The starting design is a nanobody (VHH) modelled against a bacterial ArsC family reductase, on a site made mostly of loops and helices. Every structure here is predicted, and every binding outcome is inferred from those structures rather than measured.

Target sequence: MKLYGIPNCNTVKKARDWLTQHDIAVEFHDFKKHGLSNELAQHWLGQADWEALINRKGLTWRGLPDEVKQAVIDNASALPLMLEKTSVIKRPLLEKNGKLLHIGFDEAVYTELFKH

Starting design: QVQLVESGGGLVQPGGSLRLSCAASGRLFNYYAMNWVRQPPGKGLEWVSGIDADGDIKVYADSVEGRFTIIRDNDKKMVYLQMTSLKTEDTAVYYCAKDDDGGFGPNFDFDSEGQGTQVTVSS

Predicted starting complex, target first:
């Protein structure tokens, strides 16, 4: 079980607190310390479209030049951006055995994922 | 917890300049996007400017673009707002705030943590 993000993000904290409260062990991947490999980013884009992975309402996206934003139209064009600016990626990402289970945190979704 | 302390406000004439400072305490300052927000007299909070954790991406509200510059110094745990060409409409209490930039969902959600710093633009 892996959880990806940064430790001080409020949504990441909520997810980690929920997992700890329910005695679920996870390996945490800190984007600031470990970055994001090309292979892992492509792996996620094989499971979810770039529109589900990129936070287009955040400060990092809104601050990109208009021509850069307009050029991101598919998974292939999103990949270089995700590798260069991991802050555009929605977090946390919950993964088990290579399968992306959820993007973000929703208590009802986590409860369903981990029920028995 | 991050504690934030704003300073550098004052009384200035229209067309004048001020530099606001925000001193952060606590760990992981270089992980946060940071914002300046302001509260004009008798009004709600208004977003002014934001800067990503590395300082590479800066965004501004339309009303201040070209006049204000946001800057951060991660070694000193400081954020600044350099204000020029000040207008009476810029009169407000200014706050800095942590931004959860990469979190799930489209929320611009922050709380004012300190007393802020008063900027008054009056002739």
């Amino acid at each position: 079980m892996k959880l990806y993000g940064i430790p001080n993000c409020n949504t990441v904290k909520k997810a980690r607190d929920w997992l700890t409260q329910h005695d679920i062990a996870v390996e945490f991947h800190d984007f600031k310390k470990h970055g994001l490999s090309n292979e892992l980013a492509q792996h996620w884009l094989g499971q979810a479209d770039w529109e589900a992975l990129i936070n287009r309402k955040g400060l990092t996206w809104r601050g990109l030049p208009d021509e850069v934003k307009q050029a991101v139209i598919d998974n292939a064009s999103a990949l270089p951006l995700m590798l260069e600016k991991t802050s555009v990626i929605k977090r946390p990402l919950l993964e088990k055995n290579g399968k992306l289970l959820h993007i973000g945190f929703d208590e009802a979704v986590y409860t369903e994922l981990f029920k028995h | 917890q991050v504690q934030l302390v704003e300073s550098g406000g004052g009384l200035v004439q229209p067309g004048g300049s001020l530099r606001l400072s925000c001193a952060a305490s606590g760990r992981l300052f270089n992980y946060y996007a940071m914002n300046w927000v302001r509260q004009p007299p008798g009004k709600g909070l208004e977003w002014v400017s934001g800067i990503d954790a590395d300082g590479d991406i800066k965004v501004y509200a339309d009303s201040v673009e070209g006049r204000f510059t946001i800057i951060r110094d991660n070694d000193k745990k400081m954020v600044y707002l350099q204000m020029t060409s000040l207008k009476t409409e810029d009169t407000a209490v200014y706050y800095c705030a942590k931004d959860d930039d990469g979190g799930f969902g489209p929320n611009f959600d922050f709380d004012s943590e300190g007393q802020g710093t008063q900027v008054t633009v009056s002739s």

Numbering is sequential along each chain, with no antibody scheme. Binder residues L28, Y31 and Y32 gather around target N8, while D54 and D56 form salt bridges with target K32 and K85. Binder I57 and V59 rest against the helix bearing target L59, T60 and G63, and the loop from D100 to P106 reaches target N10, N55 and R91.

## Serine at 102

Problem: What follows from changing the binder's G to S at position 102?

Solution: The predicted effect is positive, and this mutant becomes the incumbent, the design on which further replacements are made. Glycine makes a backbone hydrogen bond with target R91, whereas serine only brushes target C9, T11, N55 and R91. These light contacts do not explain the gain.

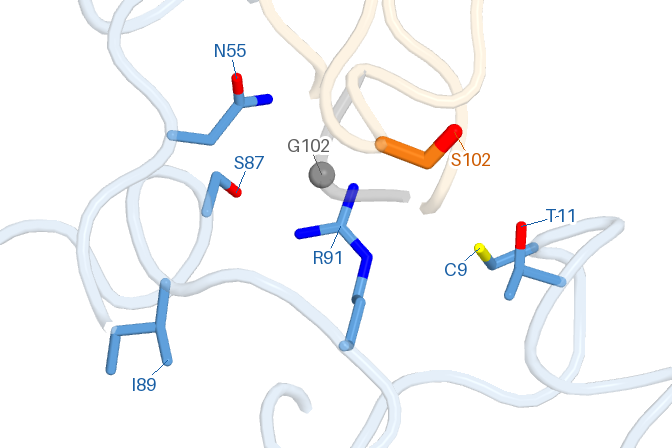
G to S at position 102 near target C9, T11, N55 and R91, with the old side chain gray, the new one orange and target residues blue. In every panel, a dashed line is a polar contact in that particular model; the text goes by what most predictions agree on, which may be fewer bonds.

## Asparagine at 32

Problem: How does Y to N at position 32 fare?

Solution: The mutant is predicted to bind more tightly and is carried forward. Tyrosine simply lies against target N8. Asparagine keeps that contact and adds hydrogen bonds to both its side chain and its backbone, while binder L28 gains a backbone bond to it too. Pairing two amides, each able to donate and accept, probably helps.

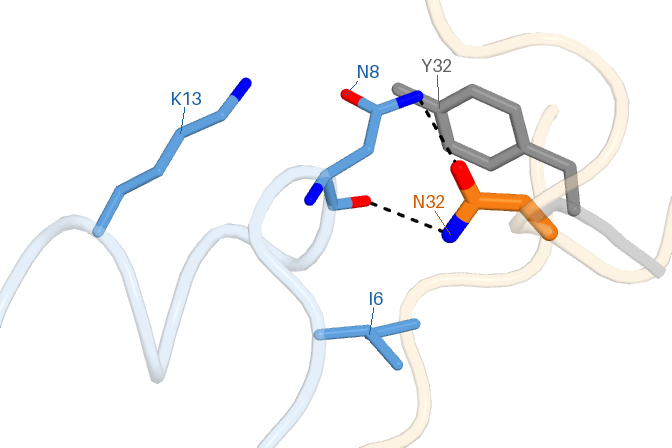
Y to N at position 32, with target I6, N8 and K13.

## Valine at 57

Problem: What does I to V at position 57 do?

Solution: It comes out behind in the prediction, so I57 stays. Isoleucine covers target T60 and G63, but valine, one carbon shorter, reaches only G63 here. A new contact between binder A33 and target L59 apparently does not compensate.

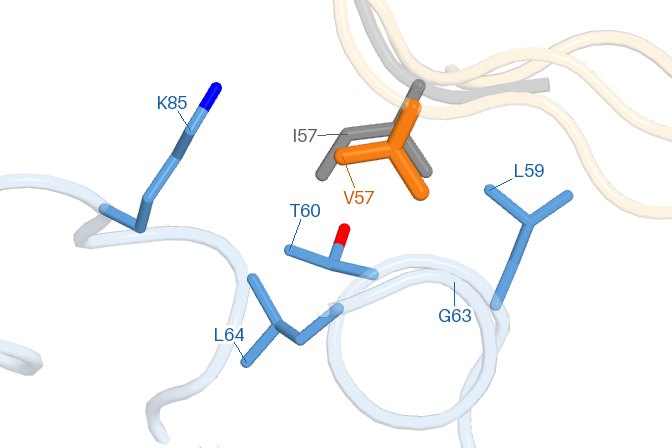
I to V at position 57 beside target L59, T60 and G63.

## Positions 28, 30 and 102

Problem: What if L to T at position 28, N to R at position 30 and S to G at position 102 come together?

Solution: A far weaker binder is expected, and no reliable pose emerges. In the incumbent, L28 contacts target P7 and N8, N30 grazes target K32, and S102 now hydrogen bonds to target T11 and the R91 backbone. Any of the three replacements could contribute to the drop.

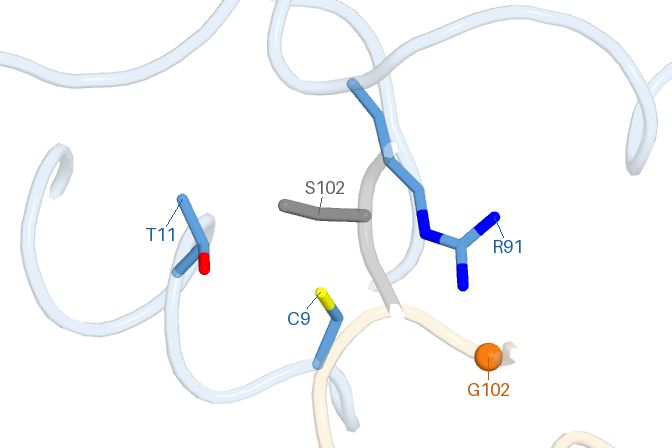
S to G at position 102, laid onto the earlier design's pose, with target C9, T11 and R91.

## Leucine at 106

Problem: Does P to L at position 106 change anything?

Solution: The predicted effect is negative, and proline is retained. Proline skims target K57, and leucine skims K57 and R62, so the contacts say little. Proline's rigid ring may help shape the binder loop.

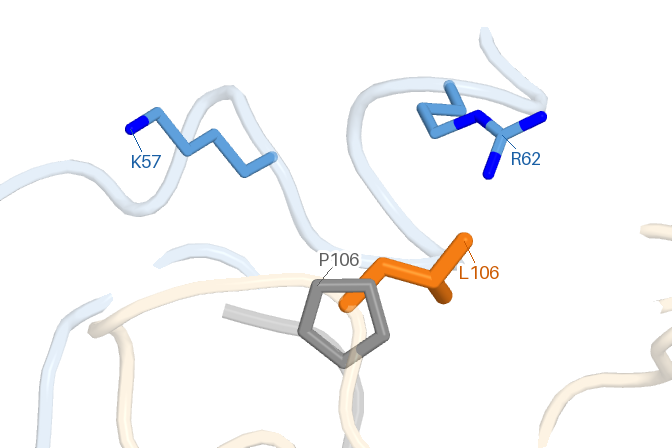
P to L at position 106 near target K57 and R62.

## Serine at 32

Problem: How does N to S at position 32 compare with the incumbent?

Solution: It falls far behind in the prediction. Serine keeps a hydrogen bond to target N8 but loses asparagine's packing and its bond to the N8 backbone. A polar group this short seems unable to do the whole job.

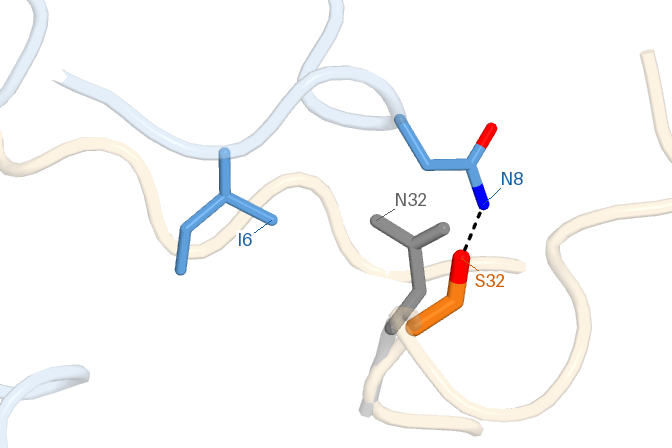
N to S at position 32, with target I6 and N8.

## Histidine at 101

Problem: What comes of D to H at position 101?

Solution: The mutant is predicted to bind much more weakly and cannot be placed with confidence. The incumbent's aspartate hydrogen bonds to target N55 through its side chain and to R91 through its backbone. A bulkier ring without the negative charge may fit this spot poorly.

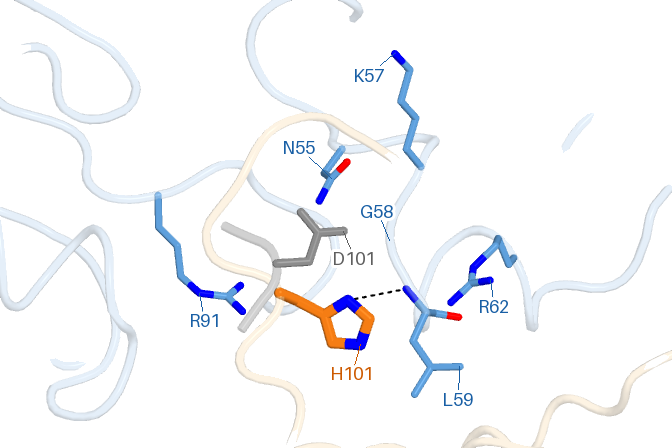
D to H at position 101 among target N55, K57, L59, R62 and R91.

## Isoleucine at 32

Problem: What about N to I at position 32?

Solution: This is expected to be a weaker binder. Isoleucine still presses against target N8, but its hydrocarbon side chain cannot make asparagine's hydrogen bonds, a likely cost. Binder D100 also trades target N10 for bonds to T11 and R91, and binder V59 picks up target R62.

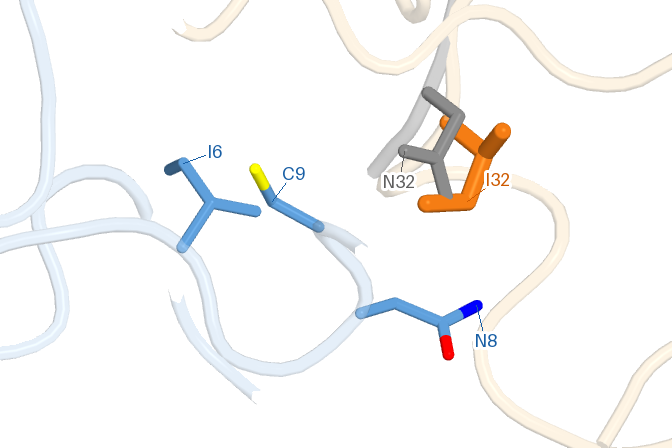
N to I at position 32 beside target I6, N8 and C9.

## Leucine at 32

Problem: Where does N to L at position 32 land?

Solution: The prediction puts it behind, leaving N32 in place. Leucine resembles asparagine in shape and keeps the packing on target N8, but the hydrogen bonds vanish and binder D100 lets go of target N10. Shape alone appears insufficient to stand in for the amide.

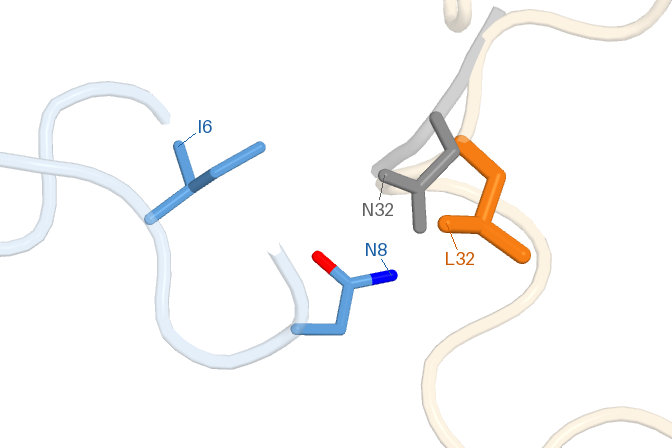
N to L at position 32 near target I6 and N8.

## Positions 32, 102 and 106

Problem: How do N to Y at position 32, S to D at position 102 and P to F at position 106 combine?

Solution: Their predicted effect is strongly negative. Y32 touches target N8 without hydrogen bonding, D102 leaves target T11 and R91 for L59 and T60, and F106 finds no lasting partner. Binder D101 switches from target N55 to T11, and L28 loses contacts with target P7 and N8. The interface seems to rearrange, with no single replacement clearly responsible.

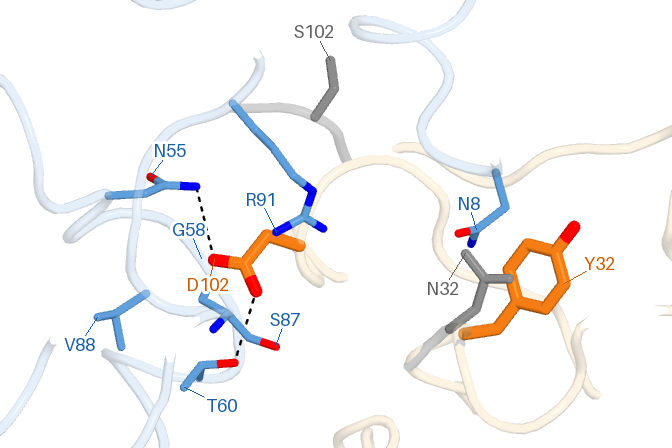
S to D at position 102 and N to Y at position 32, with the old binder laid onto the new pose near target N8, N55, T60 and R91.

## Positions 30, 101 and 102

Problem: What happens with N to R at position 30, D to G at position 101 and S to G at position 102?

Solution: Much weaker binding is predicted, with no dependable pose. The glycines remove side chains that bond to target N55 and T11 and may loosen the loop. Arginine also brings positive charge near target K32, so the causes cannot be separated.

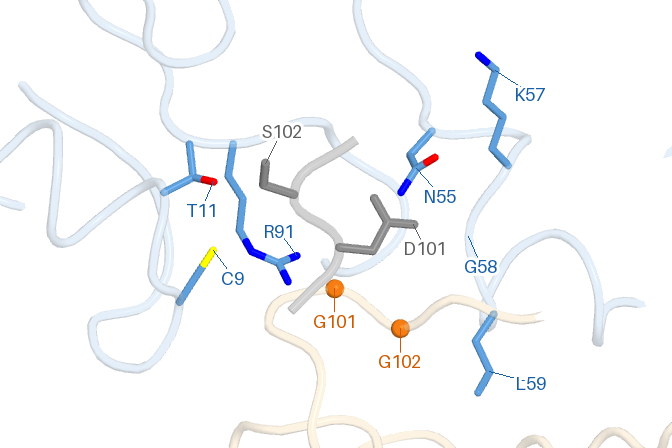
D to G at position 101 and S to G at position 102, laid onto the earlier design's pose, with target T11, N55 and R91.

## Positions 30, 103 and 109

Problem: What is the result of N to T at position 30, G to I at position 103 and D to E at position 109?

Solution: The mutant comes out behind in the prediction. Positions 30 and 103 make only glancing contact before and after, while the longer E109 loses aspartate's hydrogen bond to target N10. Binder D101 now bonds target N55 through its backbone instead of its side chain, and S102 stops packing against target T11. These shifts may matter, but no replacement is isolated.

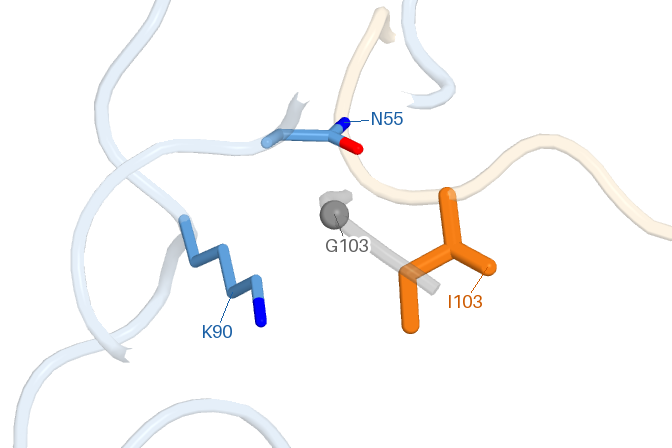
G to I at position 103 beside target N55 and K90.

## Glutamine at 59

Problem: How does the binder respond to V to Q at position 59?

Solution: It is expected to be a much weaker binder, and its placement becomes uncertain. Binder V59 sits against target L59, a hydrophobic pairing that a longer, polar glutamine probably disrupts.

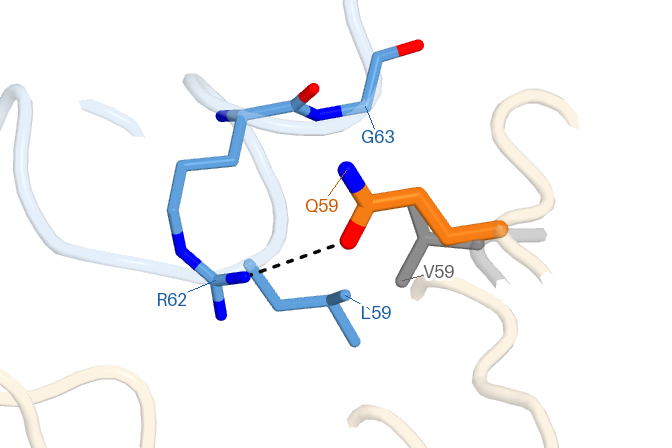
V to Q at position 59, with target L59, R62 and G63.

## Positions 32, 57 and 108

Problem: What if N to Y at position 32, I to V at position 57 and F to G at position 108 are combined?

Solution: The mutant comes out ahead in the prediction and becomes the incumbent. Y32 gives up the hydrogen bonds to target N8 but still packs there, V57 this time reaches both target T60 and G63, and neither residue at 108 holds a steady contact. Binder Y31 gains a backbone bond to N8 as L28 loses one, and D100 exchanges contacts with target N10 for others with C9 and R91. The contacts do not readily explain the gain. Y32 and V57 each trail in single comparisons, which hints at a role for G108, but that replacement is never tested alone.

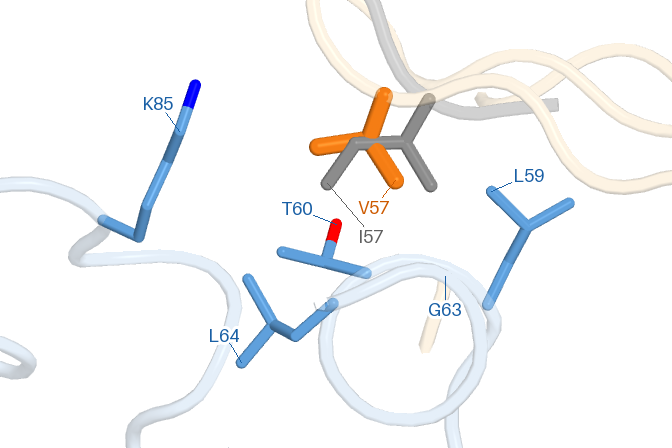
I to V at position 57 near target T60, G63 and K85.

## Phenylalanine at 56

Problem: What does D to F at position 56 bring?

Solution: The predicted effect is sharply negative, and no trustworthy pose remains. Aspartate forms a salt bridge with target K85. Phenylalanine offers bulk and no charge, so losing that pairing is a plausible cause.

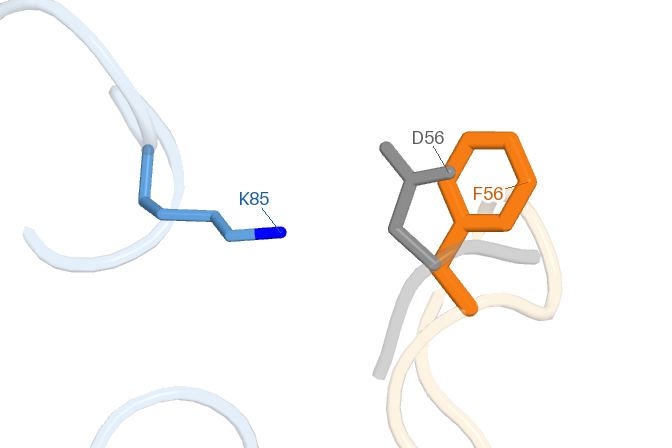
D to F at position 56 beside target K85.

## Tyrosine at 100

Problem: How does D to Y at position 100 turn out?

Solution: This mutant is predicted to bind far more weakly, with no settled placement. Aspartate nestles against target C9, bonds to the N10 backbone and uses its own backbone to bond R91. A large aromatic ring likely cannot reproduce that close polar fit.

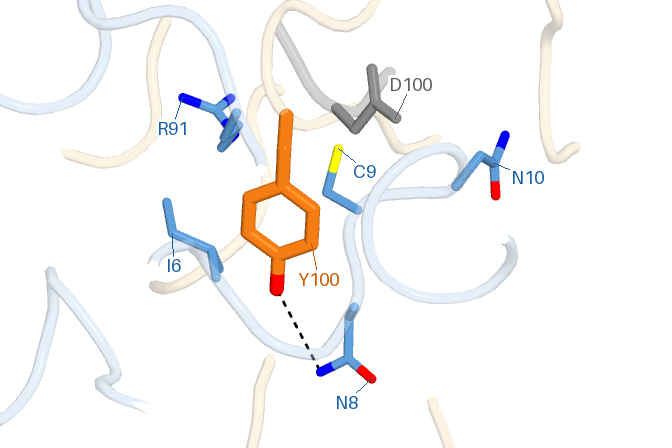
D to Y at position 100 among target N8, C9, N10 and R91.

## What the predictions favor

The best design overall carries G to S at position 102, I to V at position 57 and F to G at position 108, with position 32 back at tyrosine. It comes out far ahead of the start in the prediction, and its modelled interface is moderately confident.

Final design: QVQLVESGGGLVQPGGSLRLSCAASGRLFNYYAMNWVRQPPGKGLEWVSGIDADGDVKVYADSVEGRFTIIRDNDKKMVYLQMTSLKTEDTAVYYCAKDDDSGFGPNGDFDSEGQGTQVTVSS

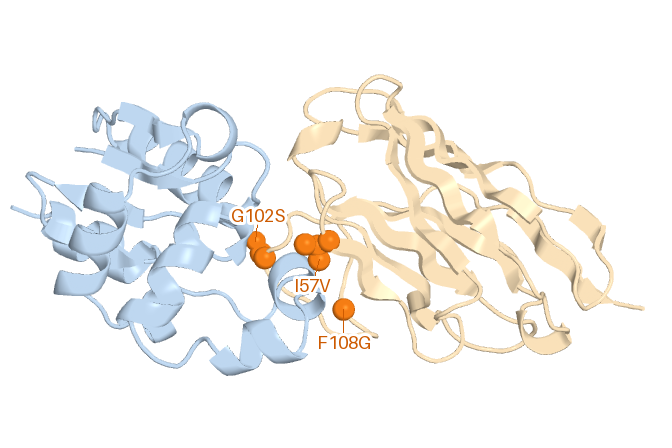
The final complex, with the target pale blue, the binder pale orange and side chains that differ from the start as orange spheres.

The predictions favor small polar residues in the binder's long loop: D100 at target C9 and N10, D101 at N55, L59 and T60, and S102 at N55 and R91. They favor an acid at binder position 56 facing target K85, and the modelled D52 and D54 add salt bridges to K85 and K32. The target helix suits compact hydrophobic side chains, with valine at binder position 59 and isoleucine or valine at 57, depending on context.

Around target N8, binder Y31 provides broad contact. Asparagine leads the single comparisons at position 32, although tyrosine serves alongside V57 and G108. The predictions argue against rings at 56, 100 or 101, glutamine at 59, serine or aliphatic side chains at 32, and leucine in place of P106.